# Mutating a minibinder against urease

The target is urease: MKLSPREVEKLSLHNAGYLAQKRLARGLQLNYTEAVALIATQILEFVRDGDKTVAELMDLGKQLLGRRQVLPAVPHLLHTVQVEGTFPDGTKLITVHDAIASEDGNLKLALHGSFLPGRE

The starting minibinder: DEELEALFEHREEVFEEVKEEAEEAGGSPRDSFLYQLARNAYVNAKEALEKVKKAKEEGEDEEKAEALIEFLEDAIEFFKSILNQ

The two are predicted to dock like this:
């Protein structure tokens, strides 16, 4: 099976998200680009799951990573993550404000869809 | 204060790295990761610029604030040009 050029272009973002998940799972703190990739790709995965509204996804995005999951400088530099999600009724912009808002993120959500073992 | 200092110390760590990747790609976001980085760098740079301008108006470290404004304005224009392609 052959991927379209558009499908090939999307793989780079998903690969970056998977690499960020691997580092997070090892207990490493993410840099700015890794944190952006993780938040953006997790939002896109939840869009594809099809059971959440834009408002729910914005709230979920704030829960993924906390200050302990990123390098000390990242909370000061990363305030907003914007990602375009394709819903059945069209493409919508999801804007996550205060992306690193808590001390700890919800790692179950942040590692959702990874190659880690199933449910705990 | 603490926010201004963190932006000043780490501005290149984020914004220059994304700029360099975009220049290597020819300034076109053909790569979804590059597009995502440029979009978010643009948004966060704009938010930082507004915070730095406010800090300058309130009399905080004017020299650092002016340097940051120049840096952020340049970064914003660069990322905007990428996103408009």
């Amino acid at each position: 099976m052959k991927l379209s050029p558009r499908e090939v272009e999307k793989l780079s973002l998903h690969n970056a998200g998977y690499l960020a998940q691997k580092r997070l799972a090892r207990g490493l703190q993410l840099n700015y680009t890794e944190a952006v990739a993780l938040i953006a790709t997790q939002i896109l995965e939840f869009v594809r799951d099809g059971d959440k509204t834009v408002a729910e996804l914005m709230d979920l995005g704030k829960q993924l990573l906390g200050r302990r999951q990123v390098l000390p400088a990242v909370p000061h530099l990363l305030h907003t993550v914007q990602v375009e999600g394709t819903f059945p009724d069209g493409t919508k912009l999801i804007t996550v404000h205060d992306a690193i808002a808590s001390e700890d993120g919800n790692l179950k959500l942040a590692l959702h869809g990874s190659f880690l073992p199933g449910r705990e | 204060d603490e926010e201004l200092e963190a932006l000043f110390e780490h501005r290149e760590e984020v914004f220059e790295e994304v700029k360099e990747e975009a220049e290597e790609a020819g300034g076109s976001p053909r790569d979804s990761f590059l597009y995502q980085l440029a979009r978010n760098a643009y948004v966060n740079a704009k938010e930082a610029l507004e915070k730095v301008k406010k800090a300058k108006e309130e009399g905080e470290d004017e020299e650092k604030a002016e340097a940051l404004i120049e840096f952020l304005e340049d970064a914003i224009e660069f990322f905007k040009s990428i996103l408009n392609q």

All structures and outcomes described here are computed predictions, and none comes from an experiment.

Variant 1. The Arg11→Trp variant looks, in prediction, like a better binder than the starting design. Arg11, in the binder's first helix, has no steady contact with urease, whereas the tryptophan lies against target Leu77, which binder His10 now reaches too. Covering this hydrophobic side chain plausibly outweighs the contacts lost elsewhere with target Tyr32, His76 and His79. This becomes the running best.

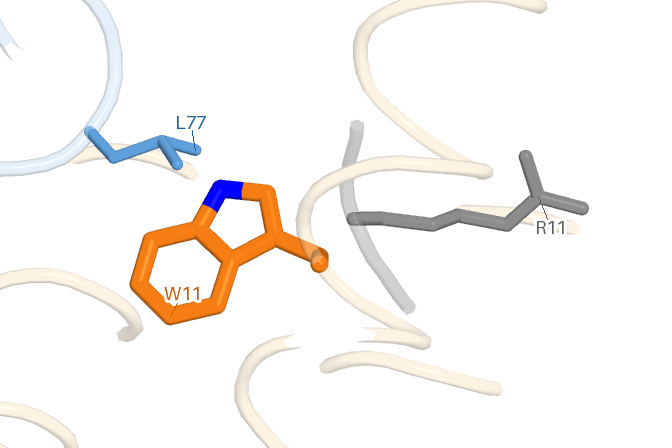
Arg11→Trp beside target Leu77, with the old side chain in gray, the new one in orange and the target in blue. Throughout, dashed lines are the polar contacts of just the one model drawn; a bond that most other predictions lack is treated as absent in the text.

Variant 2. Here is the call for Val14→Tyr + Arg30→Lys + Ser32→Lys + Asn44→Leu: predicted binding is sharply down. The variant cannot be placed reliably on urease, so only the old contacts offer clues. Binder Val14 touches target Tyr32, binder Ser32 hydrogen-bonds to target Glu9, Ser12 and Leu13, and binder Asn44 bonds to the backbone of target His79 and Thr80. A leucine side chain cannot replace those last bonds, though any of the four mutations could be responsible.

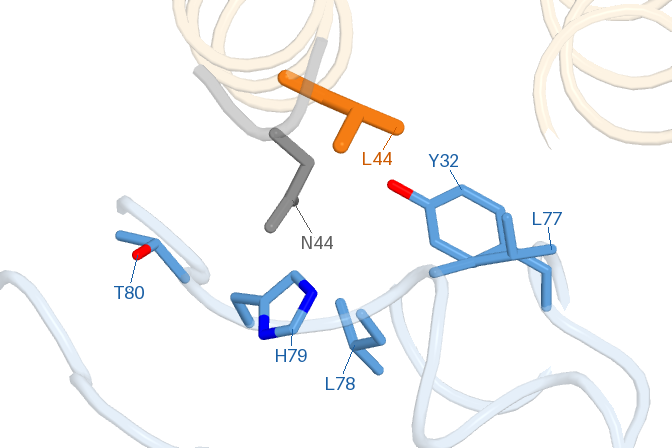
Asn44→Leu with target Tyr32, Leu77, Leu78, His79 and Thr80.

Variant 3. The expected effect of Asn40→Phe on affinity is strongly detrimental. Asn40, in the binder's second helix, nestles against target Val36 and Val81, and with phenylalanine no dependable complex emerges. Two valines might seem to welcome a hydrophobic neighbor, but the ring is probably too large for the space.

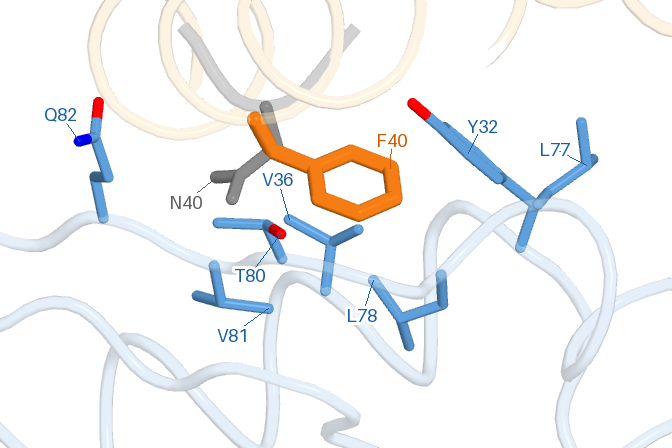
Asn40→Phe among target residues including Tyr32, Val36, Val81 and Gln82.

Variant 4. With Asp31→Pro + Phe33→Arg, binding is expected to decrease greatly relative to the running best. Proline gives up the hydrogen bond from binder Asp31 to target Ser12 and only grazes target Glu9. Binder Phe33 contacts target Ser12, Leu13, Ala16 and Thr33, but arginine keeps only Ala16 and loses the backbone bond to Ser12. A charge likely suits this largely nonpolar patch poorly, although the proline may share the blame.

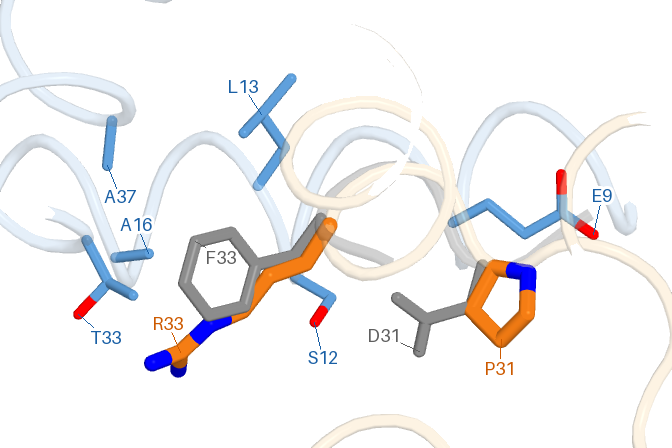
Asp31→Pro + Phe33→Arg near target Glu9, Ser12, Leu13, Ala16 and Thr33.

Variant 5. Against urease, Glu17→Met + Phe33→Leu is predicted to perform better than the running best. Binder position 17 trades a hydrogen bond to target Thr33 for contact with target Asn31. Binder Leu33 also lets go of Thr33, but still touches target Ser12, Leu13 and Ala16 and keeps the backbone bond, suggesting that this patch needs no aromatic ring. New hydrogen bonds join the backbone of binder Gly26 to target Glu9, and binder Lys51 to target His79. Neither mutation can be credited alone, and both are carried forward.

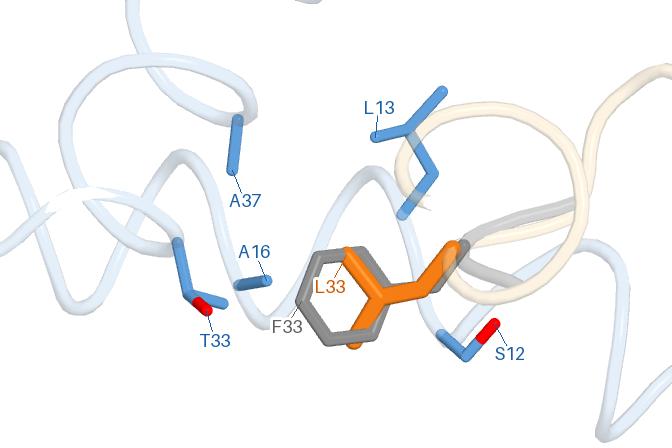
Phe33→Leu with target Ser12, Leu13, Ala16, Thr33 and Ala37.

Variant 6. As modelled, Leu7→Tyr + Gly27→Phe + Asp31→Glu + Lys51→Glu looks like a far worse binder than the running best. Both rings gain contact, binder Tyr7 with target Leu77 and binder Phe27 with target Pro5, Arg6 and Glu9. However, binder Glu31 only brushes target Lys10, where aspartate sits closely, and the newly acquired hydrogen bonds from binder positions 26 and 51 disappear. The added surface apparently cannot offset these losses.

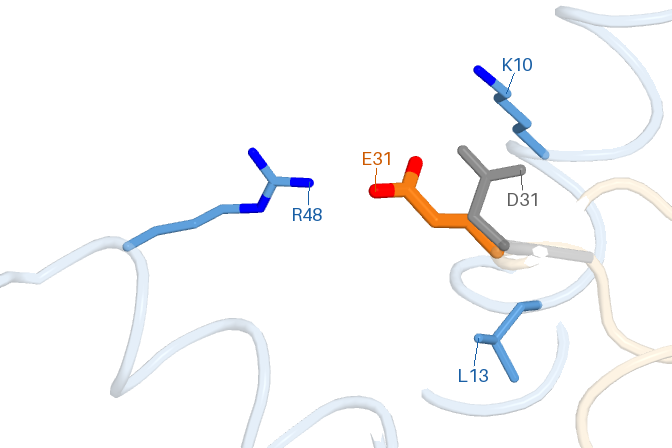
Asp31→Glu with target Lys10, Leu13 and Arg48.

Variant 7. The call for Val14→Asn + Arg39→Leu is that computed binding is far down. Binder position 14 leaves target Tyr32 for Leu77. Binder Arg39 lies along target Gln82 and Glu84, forming a salt bridge with the latter, while leucine retains only Gln82. Losing the charge pair is a plausible cost, but it cannot be separated from making position 14 polar.

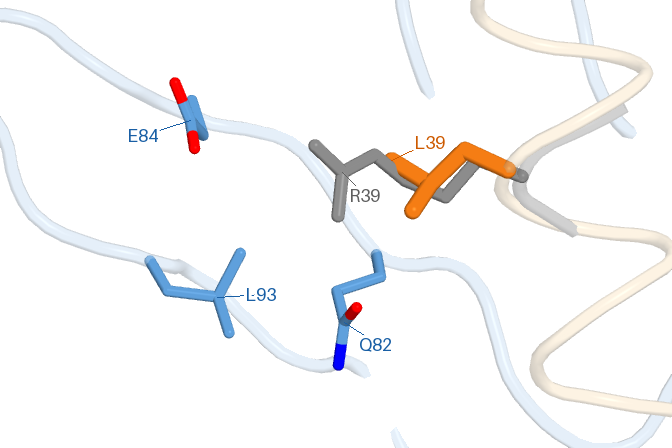
Arg39→Leu with target Gln82, Glu84 and Leu93.

Variant 8. The predicted effect of Met17→Asn + Asp31→Leu on affinity is severely detrimental. In the running best, binder Met17 rests against target Asn31, and binder Asp31 against target Lys10. The variant yields no trustworthy bound arrangement. Removing a negative charge beside that lysine could hurt, as could shortening the methionine.

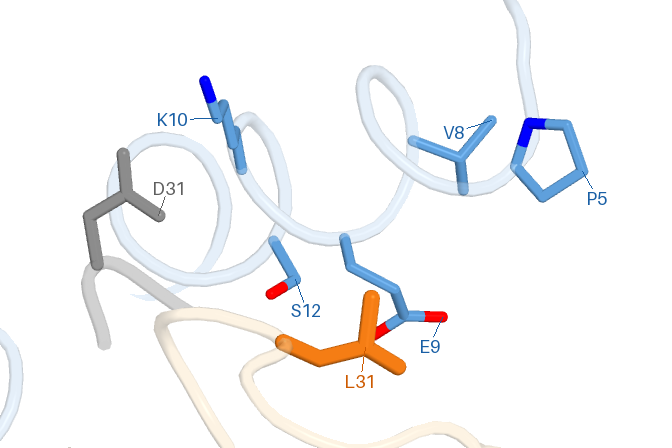
Asp31→Leu near target Glu9, Lys10 and Ser12, with the variant overlaid on the earlier design's pose.

Variant 9. With Lys64→Leu, binding is expected to fall far below that of the running best. Neither side chain at this position, in the binder's third helix, makes steady contact with urease. Yet the binder shifts: its His10 and Trp11 leave target Leu77, while its residues 32 to 34 gain contacts with target Glu9 and Leu44. The contacts do not explain why a mutation outside the interface causes this movement.

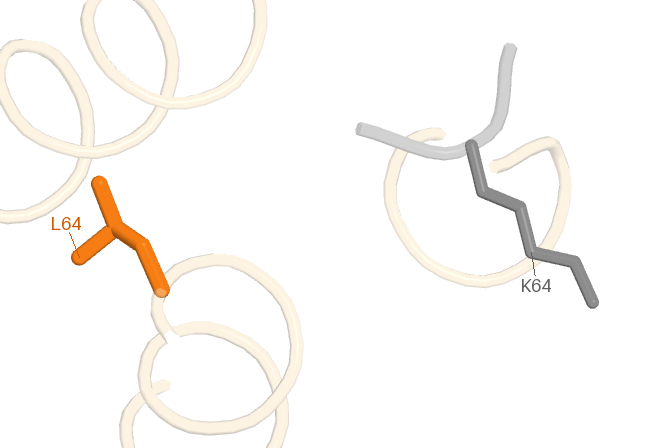
Lys64→Leu, with the old binder overlaid on the new pose and no target residue close enough to draw.

Variant 10. Against the target, Leu7→Val + Leu33→Glu is predicted to perform much worse than the running best. No convincing complex is found. Binder Leu7 only skims target His76 and Leu77, whereas binder Leu33 is seated against target Ser12, Leu13 and Ala16. The glutamate is therefore the likelier culprit, since burying a charge without a partner is costly, but it is not tested alone.

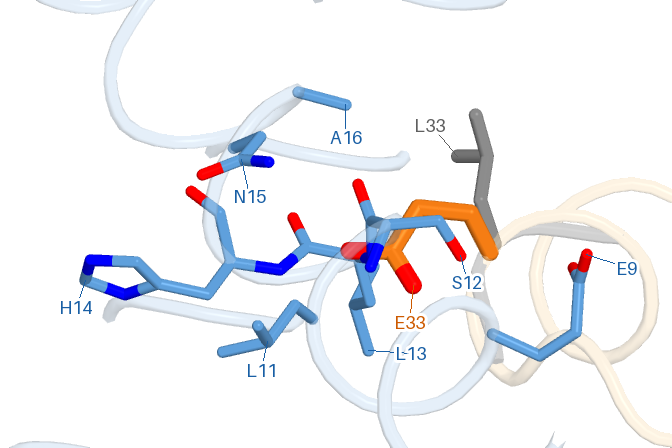
Leu33→Glu near target Ser12, Leu13 and Ala16, with the variant overlaid on the earlier design's pose.

Variant 11. The Gln36→Leu + Ala41→Ser + Val43→Ile + Glu47→Met variant looks, by computation, like a better binder than the running best. Binder Leu36 gives up target Leu13 and a bond to the backbone of target Gln82, keeps target Ala40 and Val83, and adds target Val36, a fitting nonpolar setting for leucine. The hydroxyl of binder Ser41 adds a hydrogen bond to target Tyr32. Binder Ile43 keeps valine's contacts with target Thr80 and Gln82, and binder Met47 exchanges a bond to Thr80 for contact with target His79. Their individual contributions are unknown, and all four join the running best.

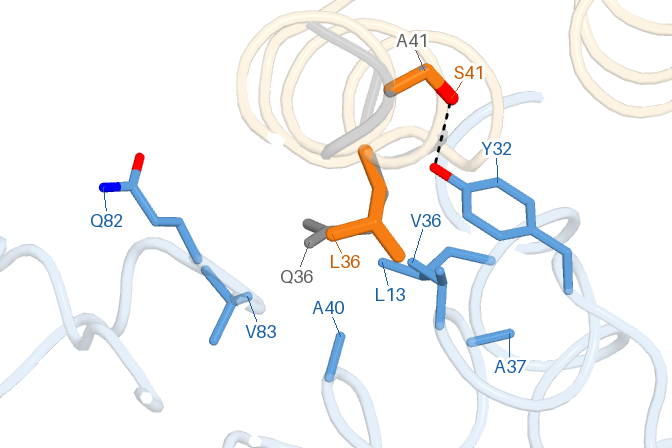
Gln36→Leu + Ala41→Ser among target residues including Tyr32, Val36, Ala40 and Val83.

Variant 12. Here is the call for Leu37→Met: predicted binding is down. Methionine keeps leucine's contacts with target Thr33 and Val36 and also reaches target Ala37. Elsewhere, binder Met17 parts from target Asn31, and binder Gly26 loses its bond to target Glu9. The longer side chain may nudge the binder enough to loosen these other contacts.

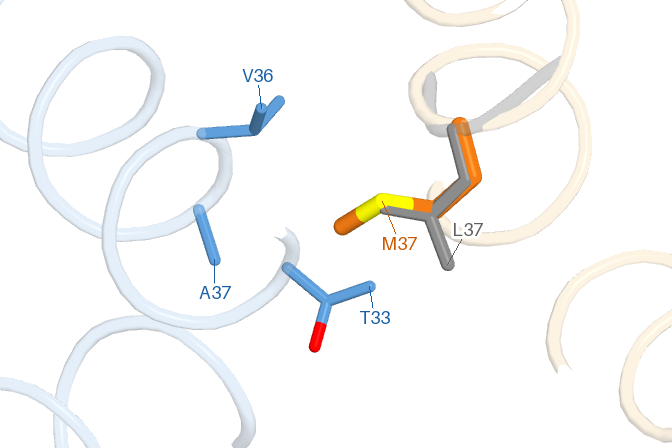
Leu37→Met with target Thr33, Val36 and Ala37.

Variant 13. The modelled effect of Glu2→Lys + Phe15→Lys on affinity is detrimental. Neither position has steady contact with urease before or after, but the binder's loop changes its grip: Gly26 and Pro29 lose contacts with target Glu9 and Arg6, while binder Asp31 and Ser32 gain bonds to target Ser12 and Glu9. The cause seems indirect, perhaps through Phe15 supporting the binder's own fold.

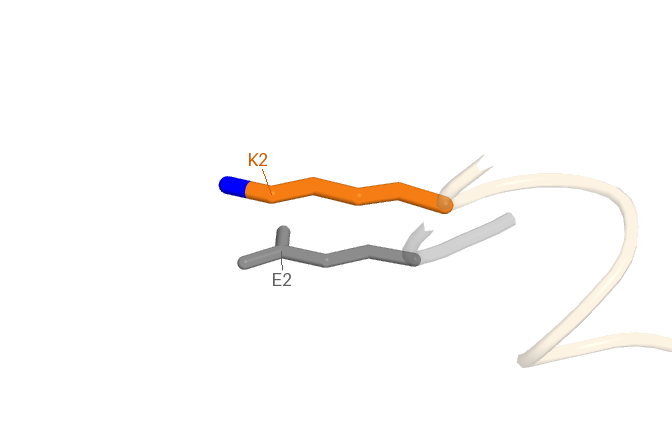
Glu2→Lys, with no target residue near enough to draw.

Variant 14. With Val14→Asp + Ser32→Gly + Leu33→Glu + Leu37→Arg, binding is expected to decrease steeply relative to the running best. The variant has no reliable placement on urease. Charges replace the nonpolar side chains that cover target Tyr32, Leu13, Ala16, Thr33 and Val36, and glycine removes a side chain beside target Glu9. Together these changes probably dismantle the hydrophobic center of the interface.

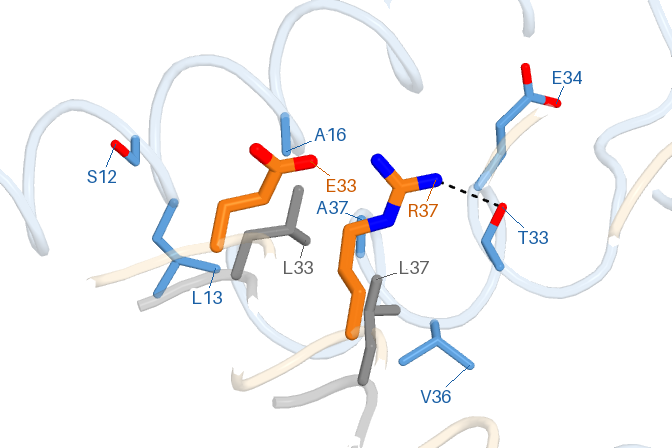
Leu33→Glu + Leu37→Arg among target residues including Leu13, Ala16, Thr33 and Val36.

Variant 15. Against urease, Ala25→Leu is predicted to perform far worse than the running best. Ala25, in the binder's loop, just grazes target Glu9, and leucine makes no steady contact at all. Binder Gly26 loses its bond to Glu9, and binder Pro29 comes off target Arg6. The extra bulk may reshape the loop, at a cost greater than any relief from separating binder Glu21 and the like-charged Glu9.

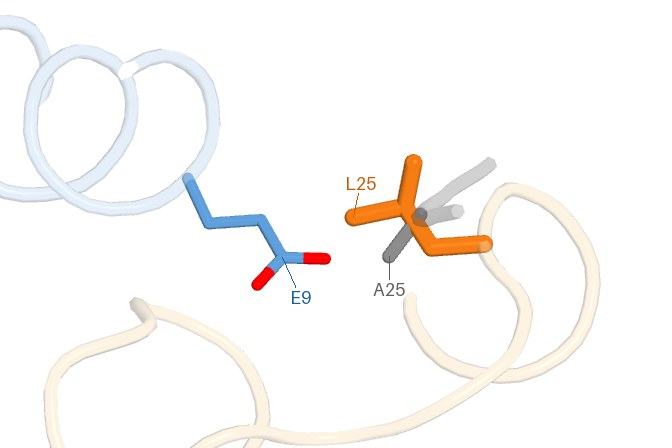
Ala25→Leu beside target Glu9.

Variant 16. In prediction, Lys46→Glu looks like neither a better nor a worse binder than the running best. Neither residue at this second-helix position steadily touches urease, which may be why reversing the charge is tolerated. Binder Val14 picks up contact with target Leu77 without evident benefit, and the mutation is not kept.

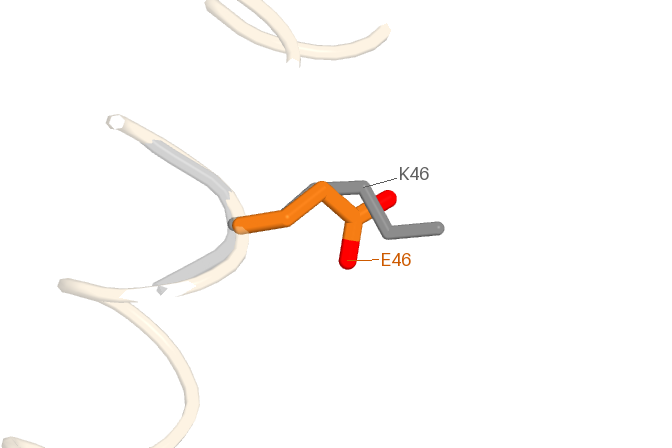
Lys46→Glu, with no target residue within drawing distance.

The overall best is variant 11, which is predicted to bind far better than the starting design. It carries Arg11→Trp + Glu17→Met + Phe33→Leu + Gln36→Leu + Ala41→Ser + Val43→Ile + Glu47→Met, and its interface is modelled with confidence.

Its sequence: DEELEALFEHWEEVFEMVKEEAEEAGGSPRDSLLYLLARNSYINAKMALEKVKKAKEEGEDEEKAEALIEFLEDAIEFFKSILNQ

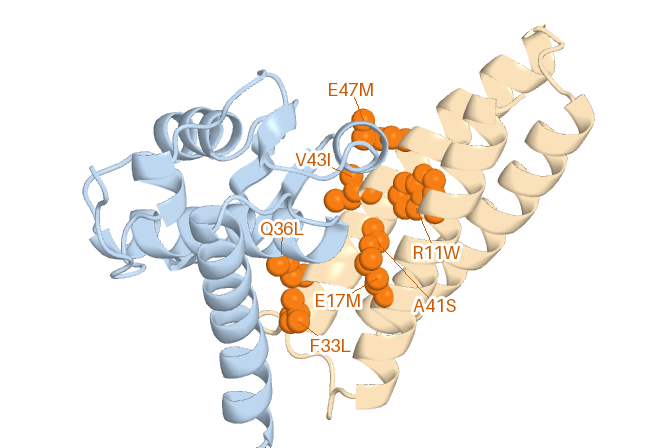
The whole final complex, with urease in pale blue, the binder in pale orange and side chains that differ from the start as orange spheres.

The predictions favor a nonpolar center on the binder's second helix: Leu33 against target Leu13 and Ala16, Leu36 against target Val36, Ala40 and Val83, and Leu37 against target Thr33 and Val36. Binder Ile43 and Met47 extend this face toward target Thr80 and His79. On the first helix, Val14 and Met17 meet target Tyr32 and Asn31, and Trp11 covers target Leu77, the only gain traced to a single mutation.

Around that center, the favored design keeps well-matched polar residues: binder Arg39 pairs with target Glu84, binder Ser41 bonds to target Tyr32, and the compact binder Asn40 and Asn44 bond to the target backbone at Gln82, His79 and Thr80. The binder's loop, with small residues at 25 to 27 and aspartate at 31, lies along target Arg6, Glu9 and Lys10.

The predictions argue against phenylalanine at binder position 40, leucine at 25 and, less strongly, methionine at 37. Charges at 33 and replacements of Val14 or Asp31 also fare poorly, though always alongside other mutations. Even positions outside the interface need checking, since Lys46→Glu appears neutral while Lys64→Leu shifts the whole modelled binder.